# Substitutions in a minibinder against a GOLD domain-containing protein

The target is a GOLD domain-containing protein from Nostocales.

Target sequence: MTSLNHRPIKTLAQGKSIQLSEKHVKTDKFFIHKTLRDGGRIRFKVRYSAELTDFCLLEIILMNAQTETQIASMTIPNGGSTIKVQEQEQEFSIWESGDYYFLFKMSSPSGTFLIEEYHLYWLIS

Starting minibinder sequence: SEILRYAIEFLRQLPFPEDVEHYKPSIERFIRRNADSPEEAERLIRELRENTPQIIAQLERQQ

This is the structural model for those sequences.
Amino acid sequence: MTSLNHRPIKTLAQGKSIQLSEKHVKTDKFFIHKTLRDGGRIRFKVRYSAELTDFCLLEIILMNAQTETQIASMTIPNGGSTIKVQEQEQEFSIWESGDYYFLFKMSSPSGTFLIEEYHLYWLIS
Amino acid sequence: SEILRYAIEFLRQLPFPEDVEHYKPSIERFIRRNADSPEEAERLIRELRENTPQIIAQLERQQ
Repeated sequence: MTSLNHRPIKTLAQGKSIQLSEKHVKTDKFFIHKTLRDGGRIRFKVRYSAELTDFCLLEIILMNAQTETQIASMTIPNGGSTIKVQEQEQEFSIWESGDYYFLFKMSSPSGTFLIEEYHLYWLIS
Repeated sequence: SEILRYAIEFLRQLPFPEDVEHYKPSIERFIRRNADSPEEAERLIRELRENTPQIIAQLERQQ
């Protein structure tokens, strides 16, 4: 189950304890450098929880900081319930070197969304 | 209409068909809050209501 874990990785960004209640939160910017070998393969891992009282989309969005465009997103619809701590990961590619940030959003002011911890890794091959 | 797509995907994953009507008021509030205009909201809500019988029938077949 973990055979791919032996590849070299490098942490590009991480954060803890980011809480939302009605709005969005932008992280600090971080630099991503694509390489000749990998084309910028990135692994995003997140641990999160939520307490919601109404239907809500919970969104985690990777943004290009210079163009302010969305690069990738993870969208979690929820019917208005408590999410106990969950972990998810997603891999994607970055095609341009530059500054990026995460935008965390709630679509409704119906509770709280807590990013307990996130990590962004560059996958060196 | 991404907001409607996510709402429909949520309804299709419900464990029981009777839960669909339980969540519809919450989803309609979500649509009104997040649509680009009140006119778009009403259009999306109409579309949601038109899809409801198909969603319920799908969930019934999965029982």

All structures and outcomes described here are computed predictions rather than measurements, and real binding may differ.

## F30W/R33Y

Is the F30W/R33Y mutant predicted to be a poorer binder than its parent, the starting sequence? Yes, a poorer binder. In the binder's second helix, F30 rests against target F55 and L57, while R33 lies along the target loop at S108 and P109. The mutant cannot be placed reliably on the target. Tryptophan may be too bulky for the space phenylalanine fills, but the effects of the two substitutions cannot be separated. The parent sequence stays.

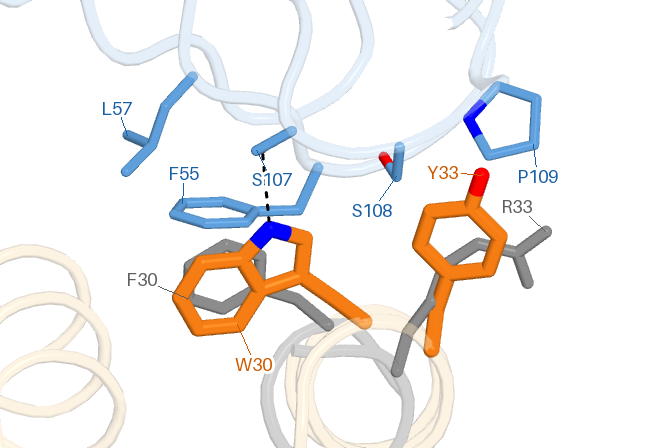
F30W/R33Y beside target F55, L57 and S107 to P109, with old side chains in gray, new ones in orange and target residues in blue. The close-ups each come from a single predicted structure, whose polar contacts are dashed; a bond that most other predictions lack is treated as absent in the text.

## I27V

Does I27V give the target a stronger predicted partner than the parent sequence? No, a weaker one. Binder I27, in the second helix, makes a hydrophobic contact with target F55, and with valine there no dependable binding arrangement emerges. Valine is only one carbon smaller, which suggests that the contact needs the full reach of isoleucine. I27 is kept.

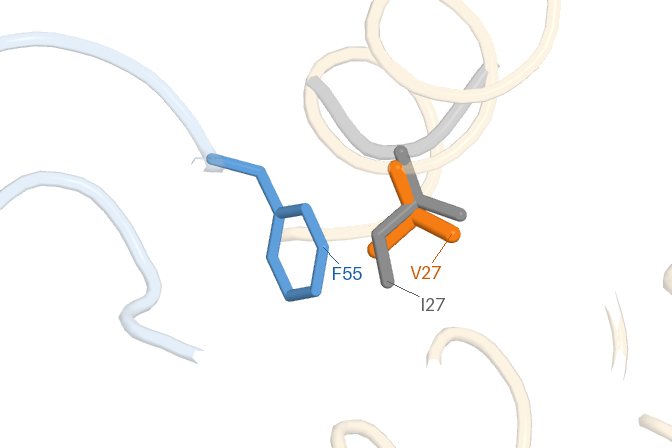
I27V laid onto the parent's pose, next to target F55.

## R29Q

Relative to the parent sequence, would R29Q be expected to raise or lower binding? Lower it, most likely. R29, in the binder's second helix, forms a salt bridge with target D54. Glutamine can form hydrogen bonds but has no positive charge to offer aspartate, and the mutant's position on the target becomes uncertain. The charge pairing probably matters, and R29 remains.

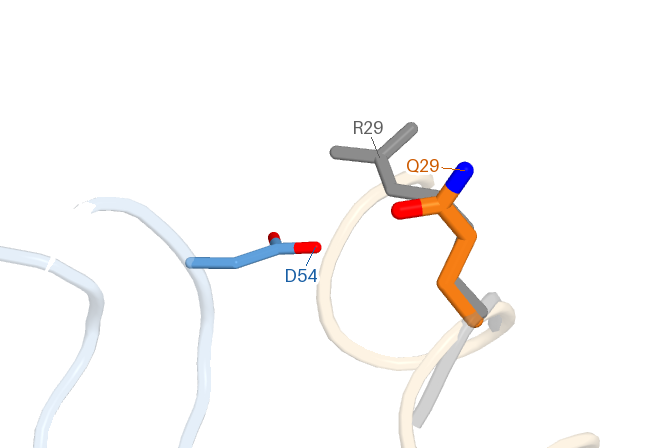
R29Q superimposed on the parent's pose, with target D54.

## A7W/N34Y

Which is predicted to bind more strongly, A7W/N34Y or the parent sequence? The parent sequence, which is retained. A7 in the binder's first helix just grazes target F55, while N34 in the second sits against target S107 and hydrogen-bonds to its backbone. The mutant has no well-defined placement. Tryptophan could crowd F55, and tyrosine is unlikely to reproduce the short polar reach of asparagine, so either could be responsible.

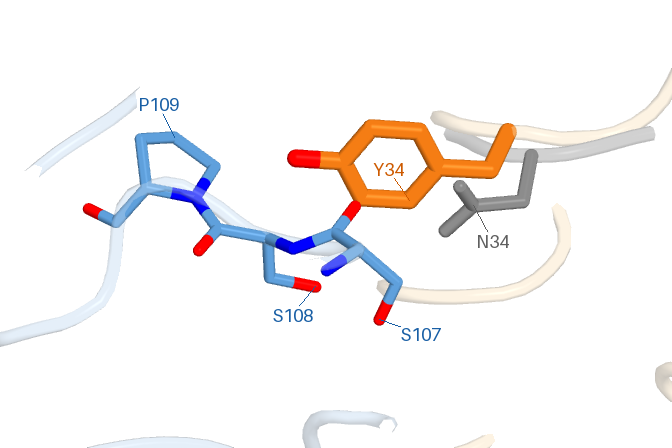
N34Y laid onto the parent's pose, near target S107, S108 and P109.

## Y6D

Is Y6D expected to bind more poorly than the parent sequence? Yes, more poorly. Y6, in the binder's first helix, lies against target L57 and T75 and hydrogen-bonds to T75. With aspartate, the modelled complex is unreliable. A plausible reason is that a short, charged side chain cannot cover these strand residues as an aromatic ring does. Y6 is kept.

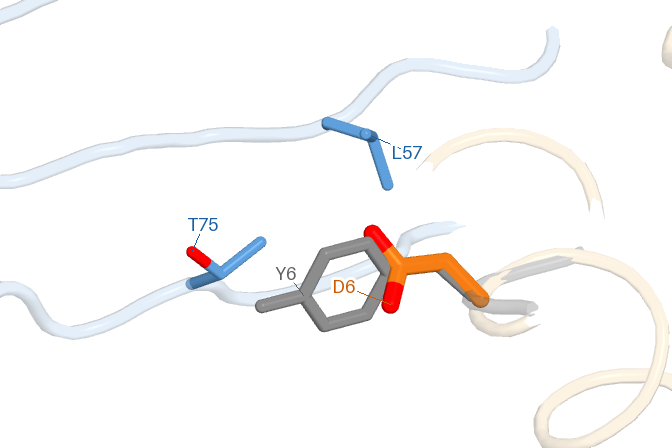
Y6D overlaid on the parent's pose, with target L57 and T75.

## Y6H/R33I

Would Y6H/R33I give the target a stronger partner than the parent sequence? No, it is predicted to give a weaker one. Histidine puts a smaller, more polar ring where binder Y6 meets target L57 and T75, and isoleucine puts a short, branched chain where binder R33 meets target S108 and P109. The new contacts are too uncertain to describe, and neither substitution can be singled out. Both are dropped.

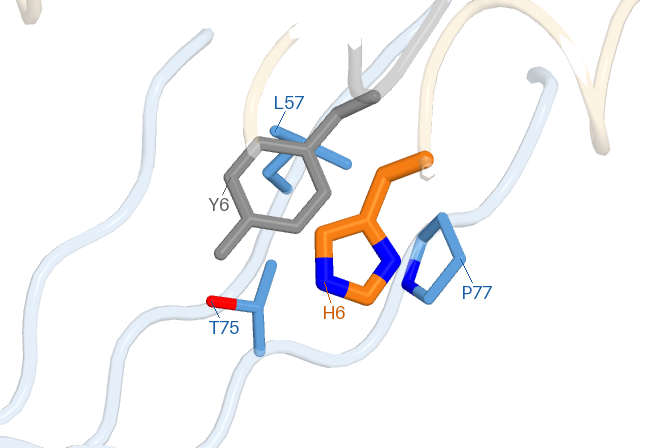
Y6H beside target L57, T75 and P77.

## A7L

Should A7L raise or lower predicted binding relative to the parent sequence? Lower it, most likely. Binder A7 only brushes target F55, and a larger hydrophobic residue might seem able to extend that contact. Instead, the mutant finds no settled position. Together with the earlier mutant containing A7W, this suggests that there is little spare room here. Alanine stays.

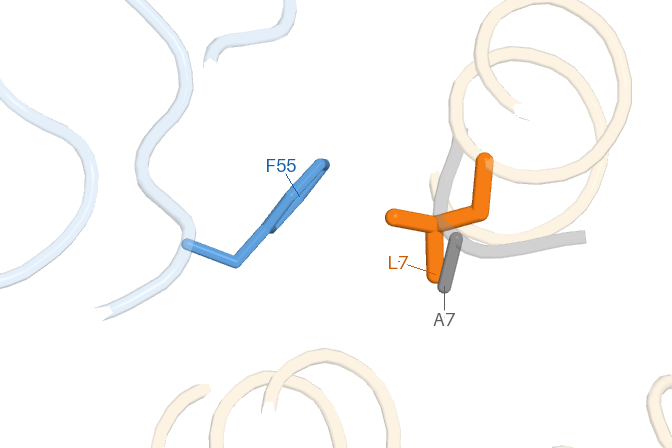
A7L next to target F55.

## I27V/N34H

Between I27V/N34H and the parent sequence, which has the stronger computed binding? The parent sequence, so it carries on unchanged. The mutant shortens the binder side chain facing target F55 and replaces the amide that hydrogen-bonds to the backbone of target S107, and it cannot be placed with confidence. Since I27V is already unfavorable alone, the result says little about histidine at position 34.

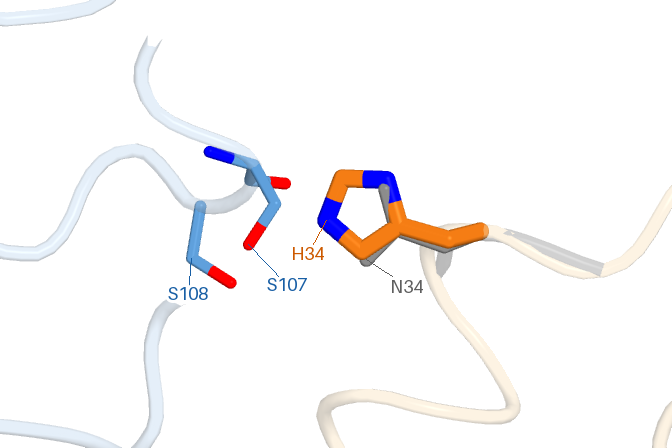
N34H laid onto the parent's pose, with target S107 and S108.

## F10D/F30R

Is F10D/F30R predicted to be a poorer binder than the parent sequence? No, a roughly equivalent one. In the parent, binder F10 lies against target F55, P77, N78 and G79, and binder F30 against target F55 and L57. In the mutant, D10 touches target F55 and hydrogen-bonds to target S107. R30 leans on target D54 and hydrogen-bonds to target S108 and the backbone of F55.

The binder now sits differently on the target, where new polar contacts may offset the lost aromatic ones. The result therefore does not show that charges are tolerated in the original arrangement. The mutant is not carried forward.

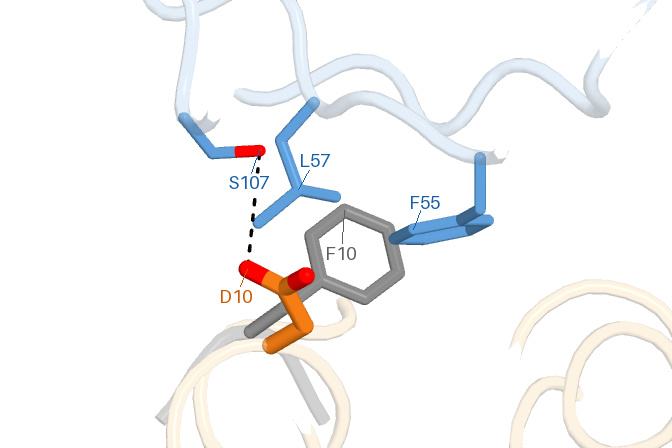
F10D with target F55, L57 and S107, the parent binder laid onto the mutant's pose.

## F10I/R29L

Does F10I/R29L offer the target a stronger modelled partner than the parent sequence? No, a weaker one. Isoleucine lacks the flat ring that binder F10 sets against target F55 and P77 to G79, and leucine cannot form the salt bridge from binder position 29 to target D54. No trustworthy arrangement results. Judging by R29Q, the lost charge could be enough to explain this, so the cost of F10I is unknown. Neither is kept.

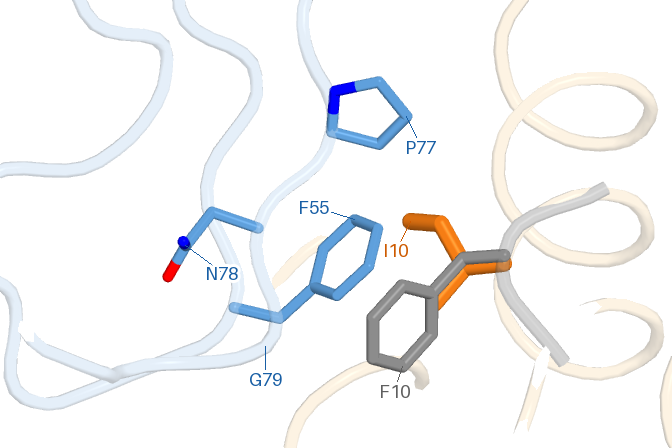
F10I superimposed on the parent's pose, among target F55, P77, N78 and G79.

## Y23Q

Compared with the parent sequence, would Y23Q be expected to raise or lower binding? Raise it, most likely. Y23, in the binder's second helix, rests on target G79, whereas Q23 only skims target G79 and G80. Elsewhere, binder S26 settles against target D54, and binder Y6 loses its hydrogen bond to target T75.

These contacts do not clearly explain the gain, though a flexible polar side chain may suit the exposed backbone of a glycine-rich loop better than a bulky ring does. Y23Q becomes part of the parent sequence.

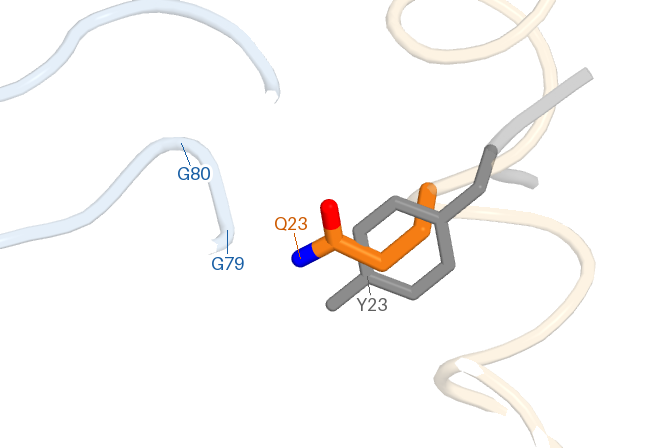
Y23Q beside target G79 and G80.

## F10H

Which is predicted to bind more strongly, F10H or the parent sequence that now carries Q23? The parent sequence. F10, in the binder's first helix, contacts target F55, N78 and G79 in this parent, while the histidine mutant has no clear seat on the target. Histidine keeps a ring but is smaller and more polar, so hydrophobic character appears to matter here. F10 remains.

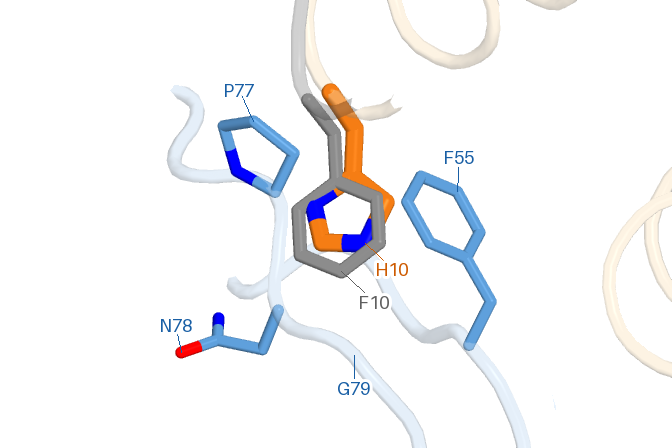
F10H among target F55, P77, N78 and G79.

## Y6L/A7N

Is Y6L/A7N expected to be a poorer binder than the parent sequence? Yes, a far poorer one. These neighbors in the binder's first helix face target L57 and T75 from position 6 and target F55 from position 7. The mutant's contacts cannot be predicted reliably. Leucine may cover the strands less well than tyrosine, and asparagine adds bulk and polarity where space already seems tight. Their shares of the loss are unknown, and both are discarded.

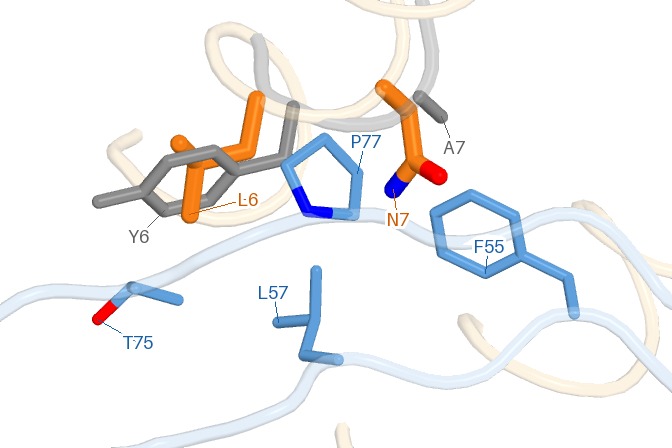
Y6L/A7N with target F55, L57, T75 and P77.

## E2R/R33Y

Does E2R/R33Y give the target a stronger predicted partner than the parent sequence? Yes, a far stronger one. E2, in the binder's first helix, has no steady contact with the target, while R2 lightly touches target T75. Binder Y33 keeps the contacts of arginine with target S108 and P109 and extends them to S107. Binder A7 also comes to rest against target F55.

Aromatic rings often stack well on proline, and the charge reversal at position 2 may suit a surface that includes target E59. Neither substitution is tested alone, so neither can take the credit. R33Y also appears in the unfavorable F30W/R33Y, which casts suspicion on F30W, although the parent differs. E2R and R33Y both join the parent sequence.

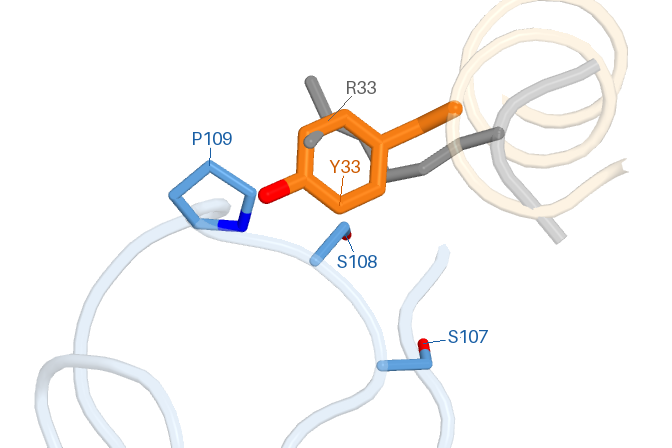
R33Y beside target S107, S108 and P109.

## E21R/S26G

Relative to the parent sequence, is E21R/S26G expected to raise or lower binding? Raise it, most likely. Both positions are in the binder's second helix. Residue 21 makes no consistent target contact as either glutamate or arginine. S26 lies against target D54, whereas G26 only grazes target D54 and F55. Meanwhile, binder Q23 settles onto target G79 and hydrogen-bonds to the backbone of G80.

Removing the serine side chain may let the helix sit closer to that loop, but a longer-range charge effect from E21R is also possible. Both substitutions are carried forward.

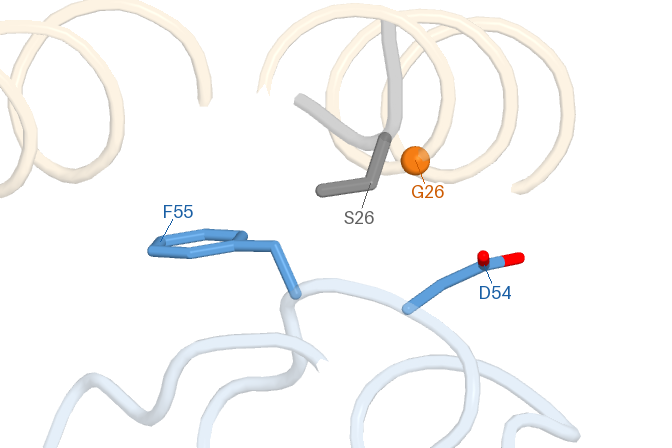
S26G next to target D54 and F55.

## Q23Y/Y33A

Which has the stronger predicted binding, Q23Y/Y33A or the parent sequence? The parent sequence, by a wide margin. Binder Y23 still rests on target G79 but lacks the hydrogen bond that glutamine makes to the G80 backbone. Binder A33 keeps none of the contacts of tyrosine with target S107, S108 and P109.

The losses spread: binder A7 no longer sits firmly against target F55, and binder N34 loses its hydrogen bond to the backbone of target S107. Loosening the hold on both loops plausibly unsettles the wider interface, though the two effects are not separated. The parent sequence stays.

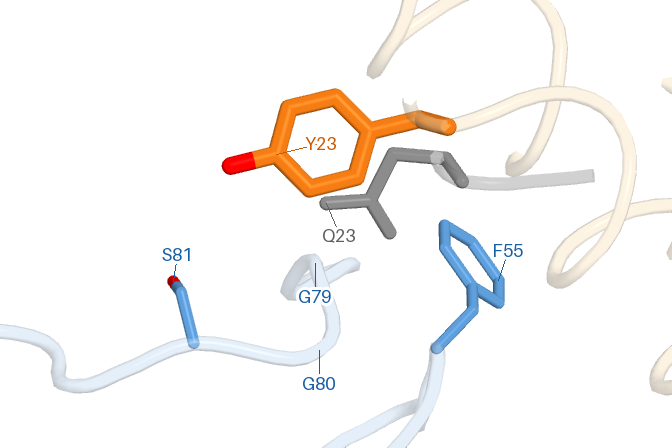
Q23Y with target F55, G79, G80 and S81.

## E2R/E21R/Y23Q/S26G/R33Y

The best design overall carries these five substitutions and is predicted to bind far better than the starting sequence. Its interface is modelled with confidence and includes a salt bridge between binder R2 and target E59.

Final sequence: SRILRYAIEFLRQLPFPEDVRHQKPGIERFIRYNADSPEEAERLIRELRENTPQIIAQLERQQ

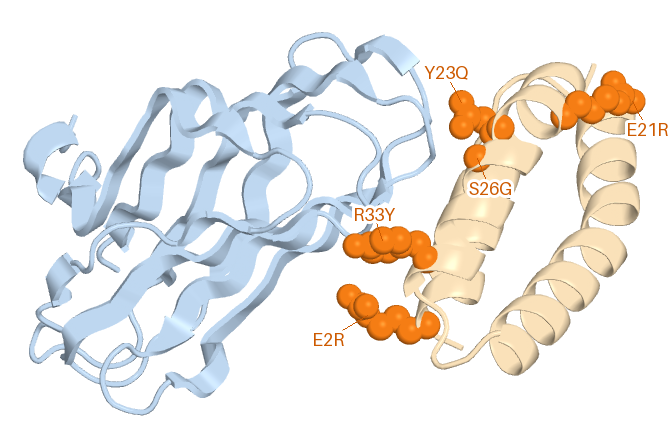
The whole final complex, with the target in pale blue, the binder in pale orange and the side chains that differ from the start as orange spheres.

The predictions favor a binder that surrounds target F55 and L57 with closely fitted, largely hydrophobic side chains: aromatic Y6, F10 and F30, isoleucine at 27 and a small alanine at 7. Around this core, they favor a positive charge at binder position 29 for target D54 and glutamine at 23 for the target's G79 and G80 loop. The best design also covers target S107 to P109 with Y33 and N34, pairs R2 with target E59, and has glycine at 26 and arginine at 21, the latter without a steady contact. Support for these last choices comes only from paired substitutions.

The predictions argue against enlarging binder A7, shortening I27, neutralizing R29, or putting aspartate at 6 or histidine at 10. Less directly, they disfavor other replacements for Y6, tryptophan at 30, alanine at 33 and rings at 34. Overall, they favor preserving the hydrophobic core and refining the residues around its edge.